A nanobody against a Thermomonosporaceae G5 domain-containing protein

The starting design is a 118-residue nanobody that rests all three CDR loops and part of its framework against a G5 domain-containing protein from Thermomonosporaceae. Nothing here has been measured: every structure and binding outcome is a computed prediction.

Target: MRRTPALVLAAALLAASTSACGGGGGGTRPAAADAPKATPTATPRQIVLTVDGRRTTVTTTGRTVREVLAQANVRLGRFYLVKPGLDEPAVDMVRVRLLLSKPVTRKVKVDPPVRRRKNSRLAAWSEKVVKNGRPGEKLVTTAYVRGKKGKRIKAVVEQKVLRRPVARVVEVGPQPSSVGGEAARLNWPALAKCESGGRPNAVNPAGYYGLYQFSLQTWGSVGGTGLPSNAPAAEQTYRAQLLYNKVNGRWQGQWPHCGKYLFG

Starting binder: EVQLQESGGGLVQAGGSLRLSCAASGSTFSDKAMGWYRQAPGKQREVVAVIYPGGSTYYVDSVKGRFTISRDNAKNTVYLQMNSLKPEDTAVYYCNVGRGRGGGAYEWGKGTLVTVSS

Backbone model:
């Protein structure tokens, strides 16, 4: 009740009456008889007033933020944030946050975003970091405020970016599922079914991984990194075909039990 | 034939460090992936870390930031630096140089026991 803004109807009515009566003739004034510019008397105007996120439009004759808030019956209490400052001109808008505690400001790091872009000159299924990026910084101000049910809650009441993060840029090579040629035409689905049941994430504790049950040694020999079972199925197939070519089609050493299904 | 010898295991208190070594003999392994695996009692063997010929590495999530795999190609030796050890790291640790796919098992060493006390 004490914080219910009383509209400055008396001031707005006087200012509006004066403006409304004069506004009809302002655009057509005789040019030769223009009166000297009067020293500004508090001409009523509309300004956006936001108090704790609640936006209203008020009519005011106040010049400064302090005067606007006084005319709107906004009581600031002991702790508050106001923009513009109380003694600054109120031009378009005034924002007020009423606080229950002294605001506390701390510096926070902002993680760099990661941007990926294609580079056809890179090796298949490879990545290259071309810019490392840099974290940014922001100021975060917190304070206790009154929540919807009157409860005291801690909130972020202001943020300011001090330094924008610089993105990390990663270039990615082509992602083929096939090496082409004879190897690409073999029955890789049948081999995969025999080796792993067709499961790209299959893991054998004896040290074999993925669709085609690669060893880590063999995976590395065809340019693989990480675990074969963590790679996309298309990469696993691509590298199985690389392996077939690397051994000149001598699949028996690689898939002694299931490799016959490549030809079926 | 490649022979593998793990060493550097032992008893250590939680938070401590150990450095495992695996010396390989019988061939040059600079063009081969090298791995460290572990097996706790009653559990399946799991990969811990891999180092590939190009120098890229892999770590299981539970050891990232604590363990570092490296190798010295001149000595045919792979290392596992284990920092900030936890009781759940208790296991027999194995290295290997996997053979290509050929229906054969990896050649495994005897392993080295790491015991982390609380």
């Amino acid at each position: 009740m004490r914080r219910t803004p009383a509209l400055v109807l008396a001031a707005a009515l006087l200012a509006a009456s004066t403006s409304a009566c004069g506004g009809g003739g302002g655009g057509t004034r005789p040019a030769a008889a223009d009166a000297p510019k009067a020293t500004p008397t508090a001409t009523p105007r509309q300004i956006v007033l936001t108090v704790d996120g609640r936006r209203t439009t008020v009519t005011t004759t106040g010049r400064t933020v302090r005067e606007v808030l006084a005319q709107a019956n906004v009581r600031l209490g002991r702790f508050y944030l106001v923009k513009p400052g109380l003694d600054e001109p109120a031009v378009d808008m005034v924002r007020v946050r009423l606080l229950l505690s002294k605001p506390v400001t701390r510096k926070v790091k902002v993680d760099p975003p990661v941007r990926r872009r294609k580079n056809s000159r890179l090796a298949a299924w490879s990545e290259k970091v071309v810019k490392n990026g840099r974290p940014g910084e922001k100021l975060v101000t917190t304070a206790y405020v009154r929540g919807k049910k009157g409860k005291r809650i801690k909130a972020v009441v202001e943020q300011k970016v001090l330094r924008r993060p610089v993105a990390r840029v990663v270039e990615v090579g082509p992602q083929p599922s096939s090496v082409g040629g004879e190897a690409a035409r073999l029955n890789w689905p049948a081999l995969a079914k025999c080796e792993s049941g067709g499961r790209p994430n299959a893991v054998n504790p004896a040290g074999y991984y993925g669709l085609y049950q690669f060893s880590l040694q063999t995976w590395g020999s065809v340019g693989g990194t990480g675990l074969p079972s963590n790679a996309p199925a298309a990469e696993q197939t691509y590298r199985a075909q690389l392996l077939y070519n690397k051994v000149n089609g001598r699949w028996q050493g690689q898939w002694p039990h299931c490799g016959k299904y490549l030809f079926g | 034939e490649v022979q593998l010898q793990e060493s550097g295991g032992g008893l250590v208190q939680a938070g401590g460090s150990l450095r495992l070594s695996c010396a390989a003999s019988g061939s040059t392994f600079s063009d081969k992936a090298m791995g460290w695996y572990r097996q706790a009692p009653g559990k399946q063997r799991e990969v811990v870390a891999v180092i590939y010929p190009g120098g890229s590495t892999y770590y299981v999530d539970s050891v990232k930031g604590r363990f570092t795999i490296s190798r010295d190609n001149a000595k045919n030796t792979v290392y596992l630096q284990m920092n900030s050890l936890k009781p759940e790291d208790t296991a027999v640790y194995y290295c290997n140089v996997g053979r290509g796919r050929g229906g054969g098992a990896y050649e495994w060493g005897k392993g080295t026991l790491v015991t982390v006390s609380s």

Numbering is sequential along each chain rather than by an antibody scheme, so residues above 200 are the target's and the lower numbers discussed are the binder's.

In CDR1, K32 lies against the target's helical Q217, and the backbone of A33 hydrogen bonds to it. In CDR2, V50 touches L216, S56 touches T225, and Y58 covers G226 and L227. Y52 rests on W219, G220, T225 and G226, bonding to the G226 backbone. In CDR3, the G104 backbone bonds to Y208, while Y106 lies over A206, G207 and S215 and bonds to the backbones of G207 and L216. Framework residues Q44 and V47 meet P205 and L227. Each variant is made from the template, meaning the best design so far, which is initially this one.

Versus the template, the Y52I/G102H variant is probably the weaker binder. It has no reliable modelled pose. Isoleucine lacks both the ring that covers W219 and G220 and the hydroxyl that bonds to G226, a plausible cost. However, histidine also adds bulk where G102 only grazes G253 and Q254, so the effects cannot be separated.

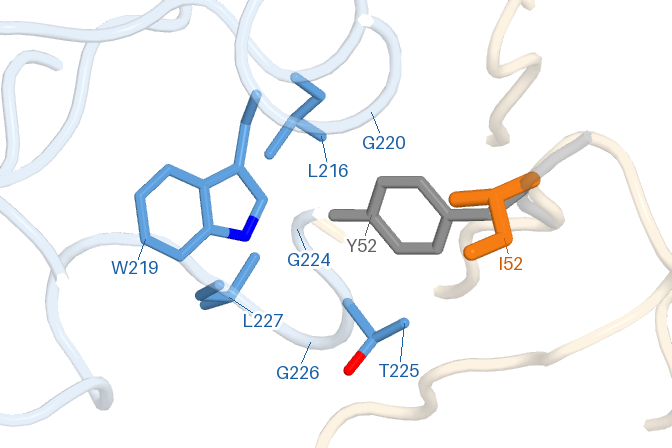
Y52I overlaid on the template's pose near W219, G220 and G226, with the old side chain gray, the new one orange and target residues blue. These views use one predicted model apiece and draw its polar contacts as dashes; only those that persist from model to model count as bonds in the text.

The predicted verdict on Y52F/S56R/G102S is reduced binding. Again the pose is uncertain. Phenylalanine keeps the ring at 52 but cannot hydrogen bond, which hints that the hydroxyl matters. The long, charged arginine beside T225 or the serine in CDR3 could also be responsible.

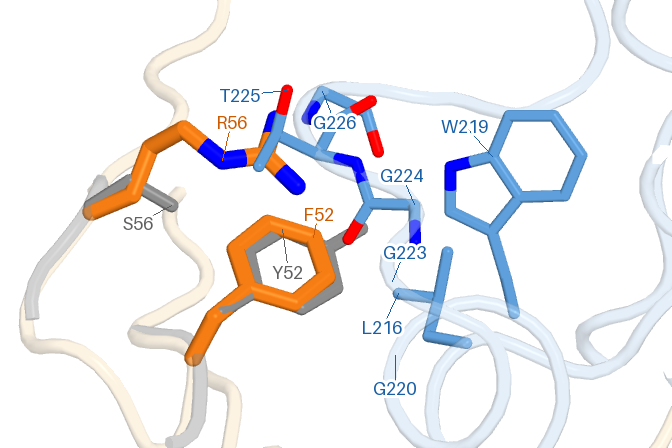
Y52F/S56R overlaid on the template's pose near W219, T225 and G226.

Once Y58E is made, the binder is expected to grip the target more loosely than the template does. No dependable pose emerges. This substitution stands alone, and it suggests that G226 and L227 suit a broad ring better than a carboxylate, which is costly to bury against leucine.

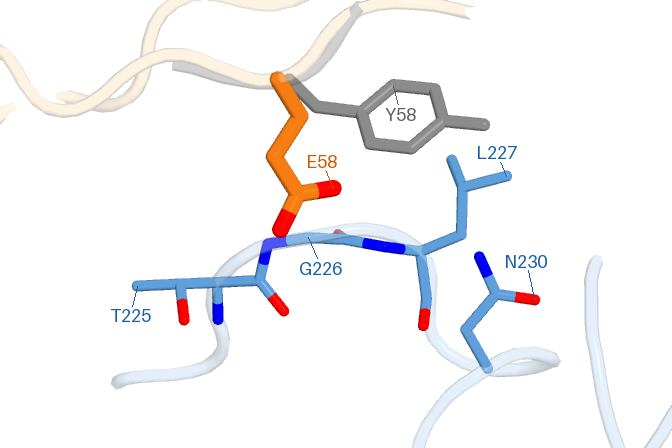
Y58E overlaid on the template's pose near G226 and L227.

Once G103N is introduced, the predicted interaction strengthens greatly. G103 has no consistent contact, whereas the asparagine side chain bonds to the backbones of Q213, S215 and Q254 and to the side chains of S215 and T218. It also nestles against F214, its own backbone bonds to T218 and Q254, and the G102 backbone gains a bond to T218. An amide both donates and accepts hydrogen bonds, which likely suits this polar pocket. This variant becomes the template.

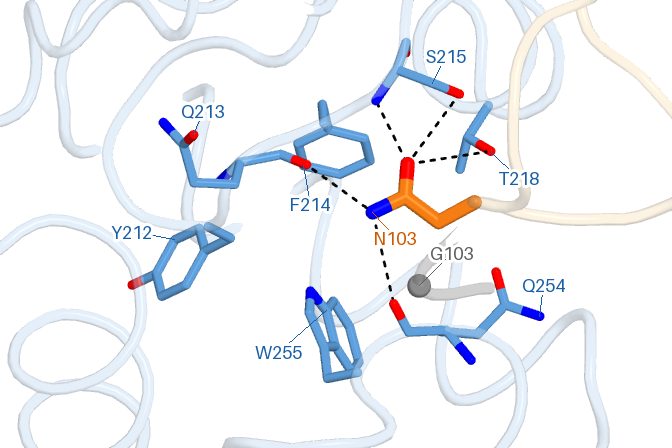
G103N among Q213, F214, S215, T218 and Q254, with the old binder overlaid on the new pose.

Against this template, Y52W/A105G is probably the stronger binder. Tryptophan gives up the tyrosine's contacts with W219, G220 and T225 and its bond to G226, instead resting on G226 and bonding to the L216 backbone. Position 105 only brushes Y208 before and after. Elsewhere, K32 loses Q217, Y106 loses A206, and framework Y37 loses a bond to Y209. The indole's new bond may help, as may glycine's flexibility, but the contacts do not clearly explain the gain. Both substitutions are carried forward.

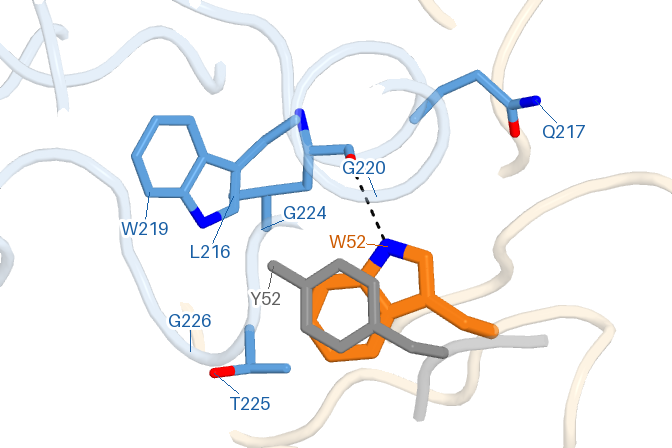
Y52W near L216, W219, G220 and G226.

For G98F/N103K/Y106N, the computed verdict is sharply reduced binding. The variant cannot be placed with confidence. Lysine is longer than asparagine and only donates hydrogen bonds, so it probably cannot reproduce the pocket network. The variant also removes the Y106 ring and adds a large group where G98 skims Q217.

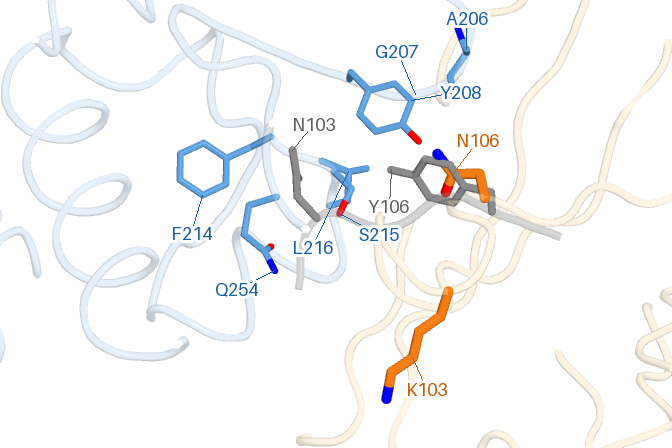
N103K/Y106N overlaid on the template's pose near G207, F214, S215 and Q254.

With Y58M/G98K/Y106Q, the binder is expected to hold the target far more loosely than the template does. Its pose is unresolved. Flexible chains replace two rings, one on G226 and L227 and the other on G207, Y208 and S215, while lysine may crowd Q217. Any of these could contribute.

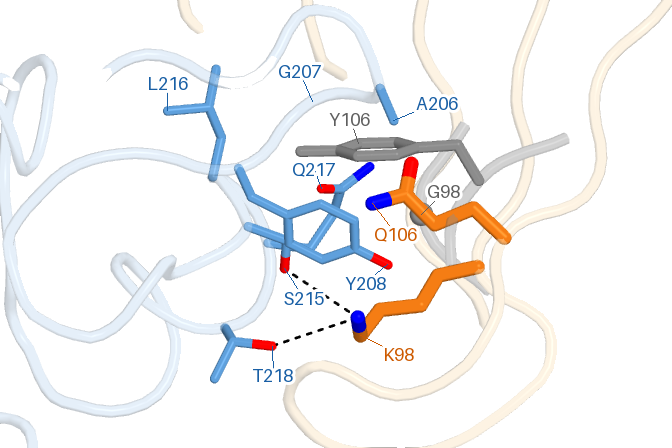
Y106Q/G98K near G207, Y208, S215 and Q217.

Once A33N/V50A/G102N is introduced, the modelled interaction strengthens. N33 keeps the backbone bond to Q217 and adds contact with L216, from which the smaller A50 withdraws. N102 takes over the polar pocket, bonding to T218 and the backbones of Q213, S215 and Q254 and lying against F214. N103 relinquishes Q213, F214 and S215 and gains P256. The pocket thus seems to accept an amide from either position, although no single substitution can be credited. All three join the template.

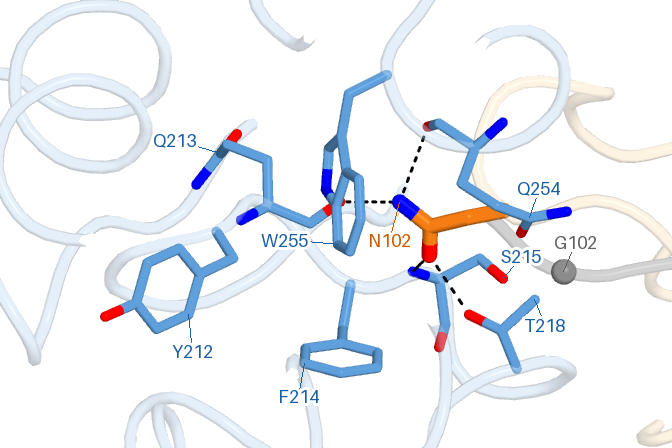
G102N among Q213, F214, S215, T218 and Q254, with the old binder overlaid on the new pose.

Compared with the template, N33P is probably a much weaker binder. Proline still touches Q217 but loses L216 and the backbone bond to Q217. V47 also leaves L227, while Y37 picks up G207. Proline has no backbone NH, and since alanine and asparagine both make the bond, its loss is a likely cause.

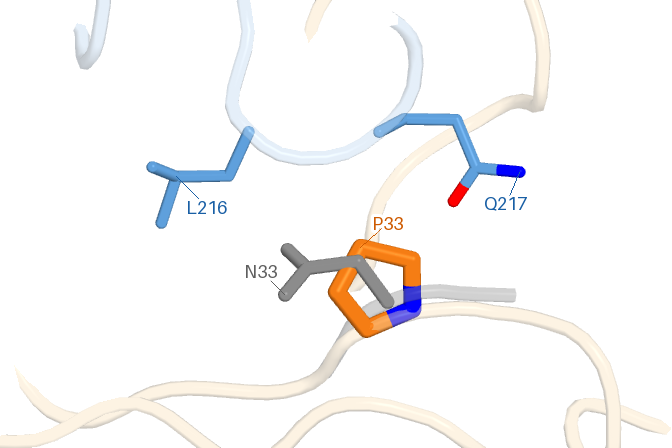
N33P beside L216 and Q217.

The predicted verdict on D31N/G98K/R99H is greatly reduced binding. No trustworthy pose is found. All three positions border Q217: D31 bonds to it through its backbone, and G98 and R99 touch it lightly. Asparagine could in principle keep that bond, so suspicion falls on the recurring bulk at 98, without proof.

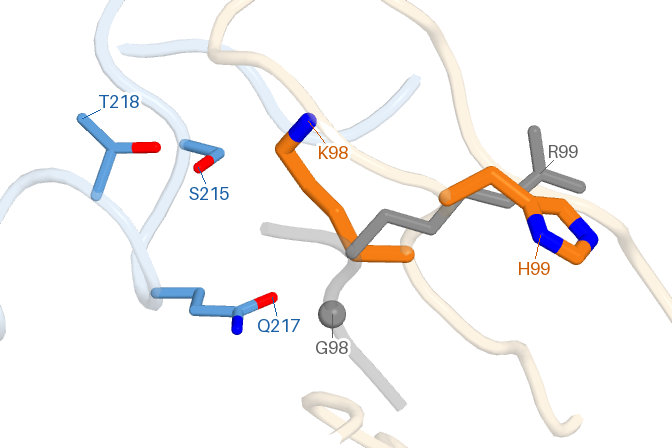
G98K/R99H near S215, Q217 and T218.

Once R101Y is made, the binder should, by prediction, grip about as tightly as the template does. Arginine skims S215, T218, G253 and Q254, and tyrosine skims just T218 and Q254. N102 trades its bond to the Q254 backbone for one from its own backbone to T218. Position 101 appears peripheral, and the template keeps arginine.

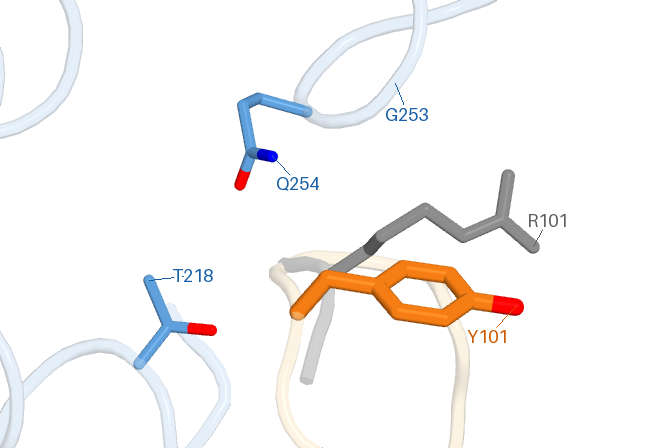
R101Y near T218, G253 and Q254.

With R99N/G105W introduced, the computed interaction weakens greatly. Position 99 remains marginal to Q217. W105 loses the backbone bond that G105 makes to Y208, although G104 gains one, perhaps because the bulky ring reshapes the loop. N102 also loses its bond to the Q254 backbone, but R101Y tolerates that loss, so it is an unlikely explanation on its own.

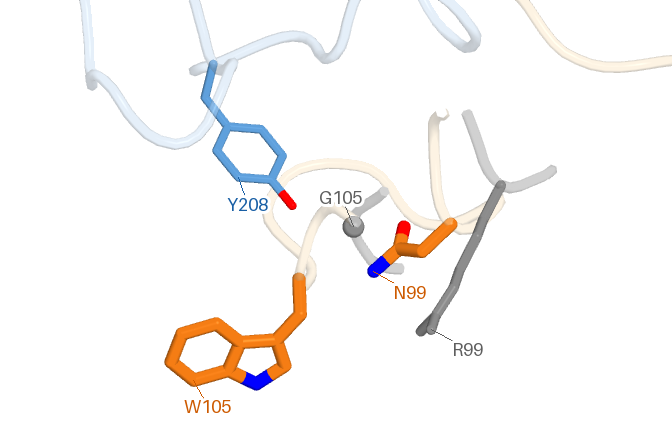
G105W/R99N near Y208.

Versus the template, R99F/R101W/Y106W is probably far weaker as a binder. Its placement is uncertain. Two lightly engaged arginines become aromatic, and tryptophan replaces the tyrosine that bonds to the G207 and L216 backbones. Since 101 accepts tyrosine, crowding at 99 or 106, or the combined bulk, seems the likelier problem.

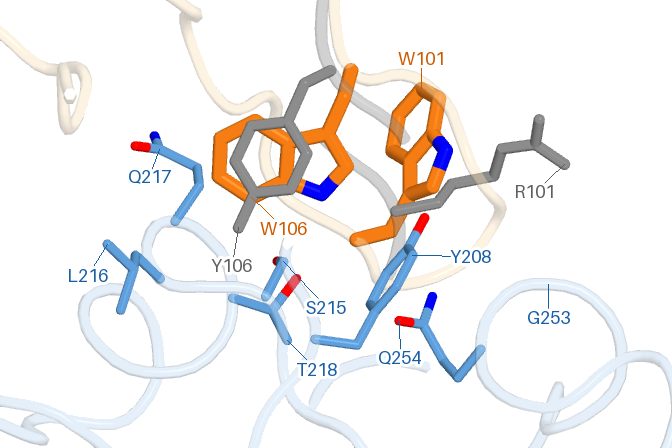
Y106W/R101W near Y208, S215, L216, T218 and Q254.

For N33Q/W52F/G98K, the modelled verdict is much reduced binding. There is no convincing pose to inspect. Phenylalanine cannot donate the tryptophan's bond to L216, glutamine lengthens the side chain against L216 and Q217, and G98 again becomes bulky. The result fits the earlier suspicions about 52 and 98 without isolating either.

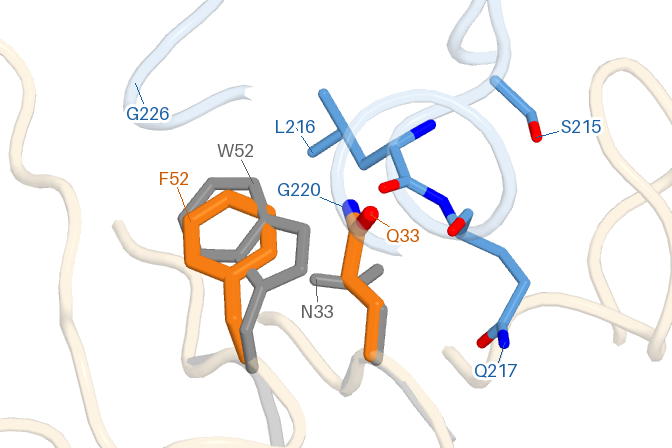
W52F/N33Q overlaid on the template's pose near L216, Q217 and G226.

Once K32N/N102Q/Y106N is made, the binder is expected to hold on about as tightly as the template does. Position 32 stays at the fringe of Q217. Q102 remains in the pocket, bonding to the Y212 and Q213 backbones and keeping F214 and its own backbone bond to Q254. N106 gives up the ring's packing but bonds to the A206 and G207 backbones. These replacement bonds may offset the losses. The template is retained.

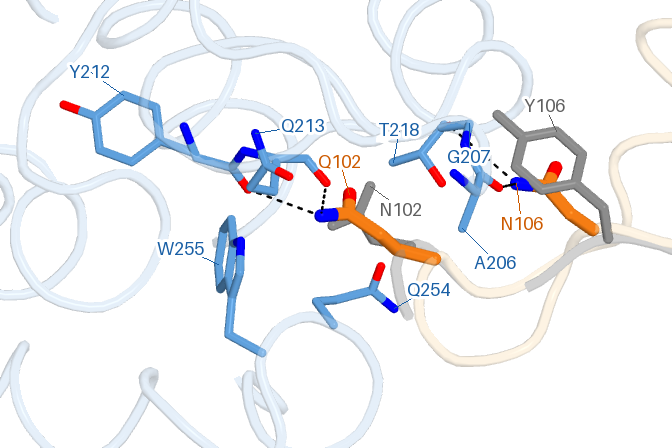
N102Q/Y106N near A206, G207, Y212, Q213 and Q254.

Once R99K/Y106N is introduced, the predicted interaction persists essentially unaltered. Lysine brushes Q217 as arginine does, and N106 replaces the tyrosine's contacts with a bond to the A206 backbone. The ring therefore seems dispensable, which points to G98F or N103K as the trouble in G98F/N103K/Y106N. Neither of the new substitutions is kept.

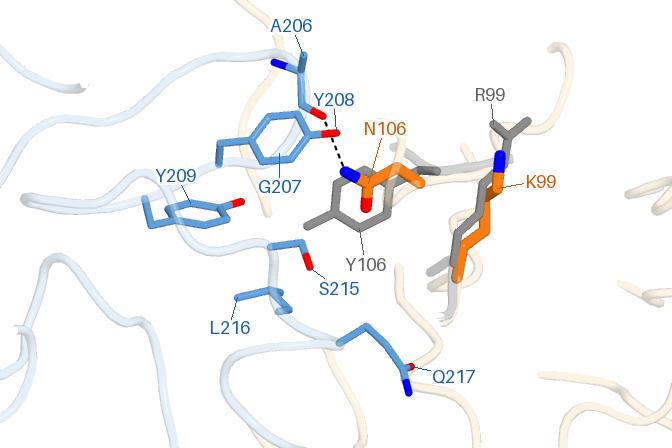
Y106N/R99K near A206, G207, S215 and Q217.

The best design overall carries A33N/V50A/Y52W/G102N/G103N/A105G. It has a confidently modelled interface and is predicted to bind far better than the start.

Final binder: EVQLQESGGGLVQAGGSLRLSCAASGSTFSDKNMGWYRQAPGKQREVVAAIWPGGSTYYVDSVKGRFTISRDNAKNTVYLQMNSLKPEDTAVYYCNVGRGRNNGGYEWGKGTLVTVSS

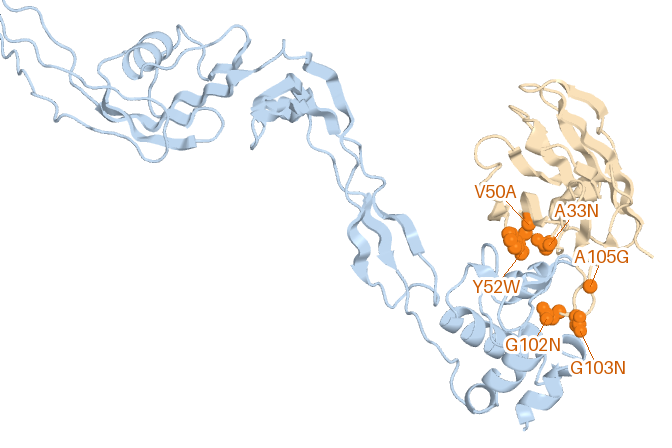
The final complex, with the target pale blue, the binder pale orange and side chains that differ from the start as orange spheres.

The predictions favor, above all, an amide from CDR3 in the target pocket formed by Q213, F214, S215, T218 and Q254. Asparagine at 103 gives the clearest isolated gain, and in the final design N102 fills the pocket while N103 touches P256. They also favor a backbone at 33 that can bond to Q217, a hydrogen-bond-donating aromatic at 52 beside L216 and G226, and tyrosine at 58 over G226 and L227. Position 106 accepts tyrosine or asparagine, both bonding to the target backbone around A206 and G207, and 101 accepts arginine or tyrosine.

The clearest things to avoid are proline at 33 and glutamate at 58. On evidence from combined substitutions only, the predictions also favor keeping glycine at 98 and 105, and avoiding lysine at 103, purely nonpolar side chains at 52, and several added aromatics in CDR3.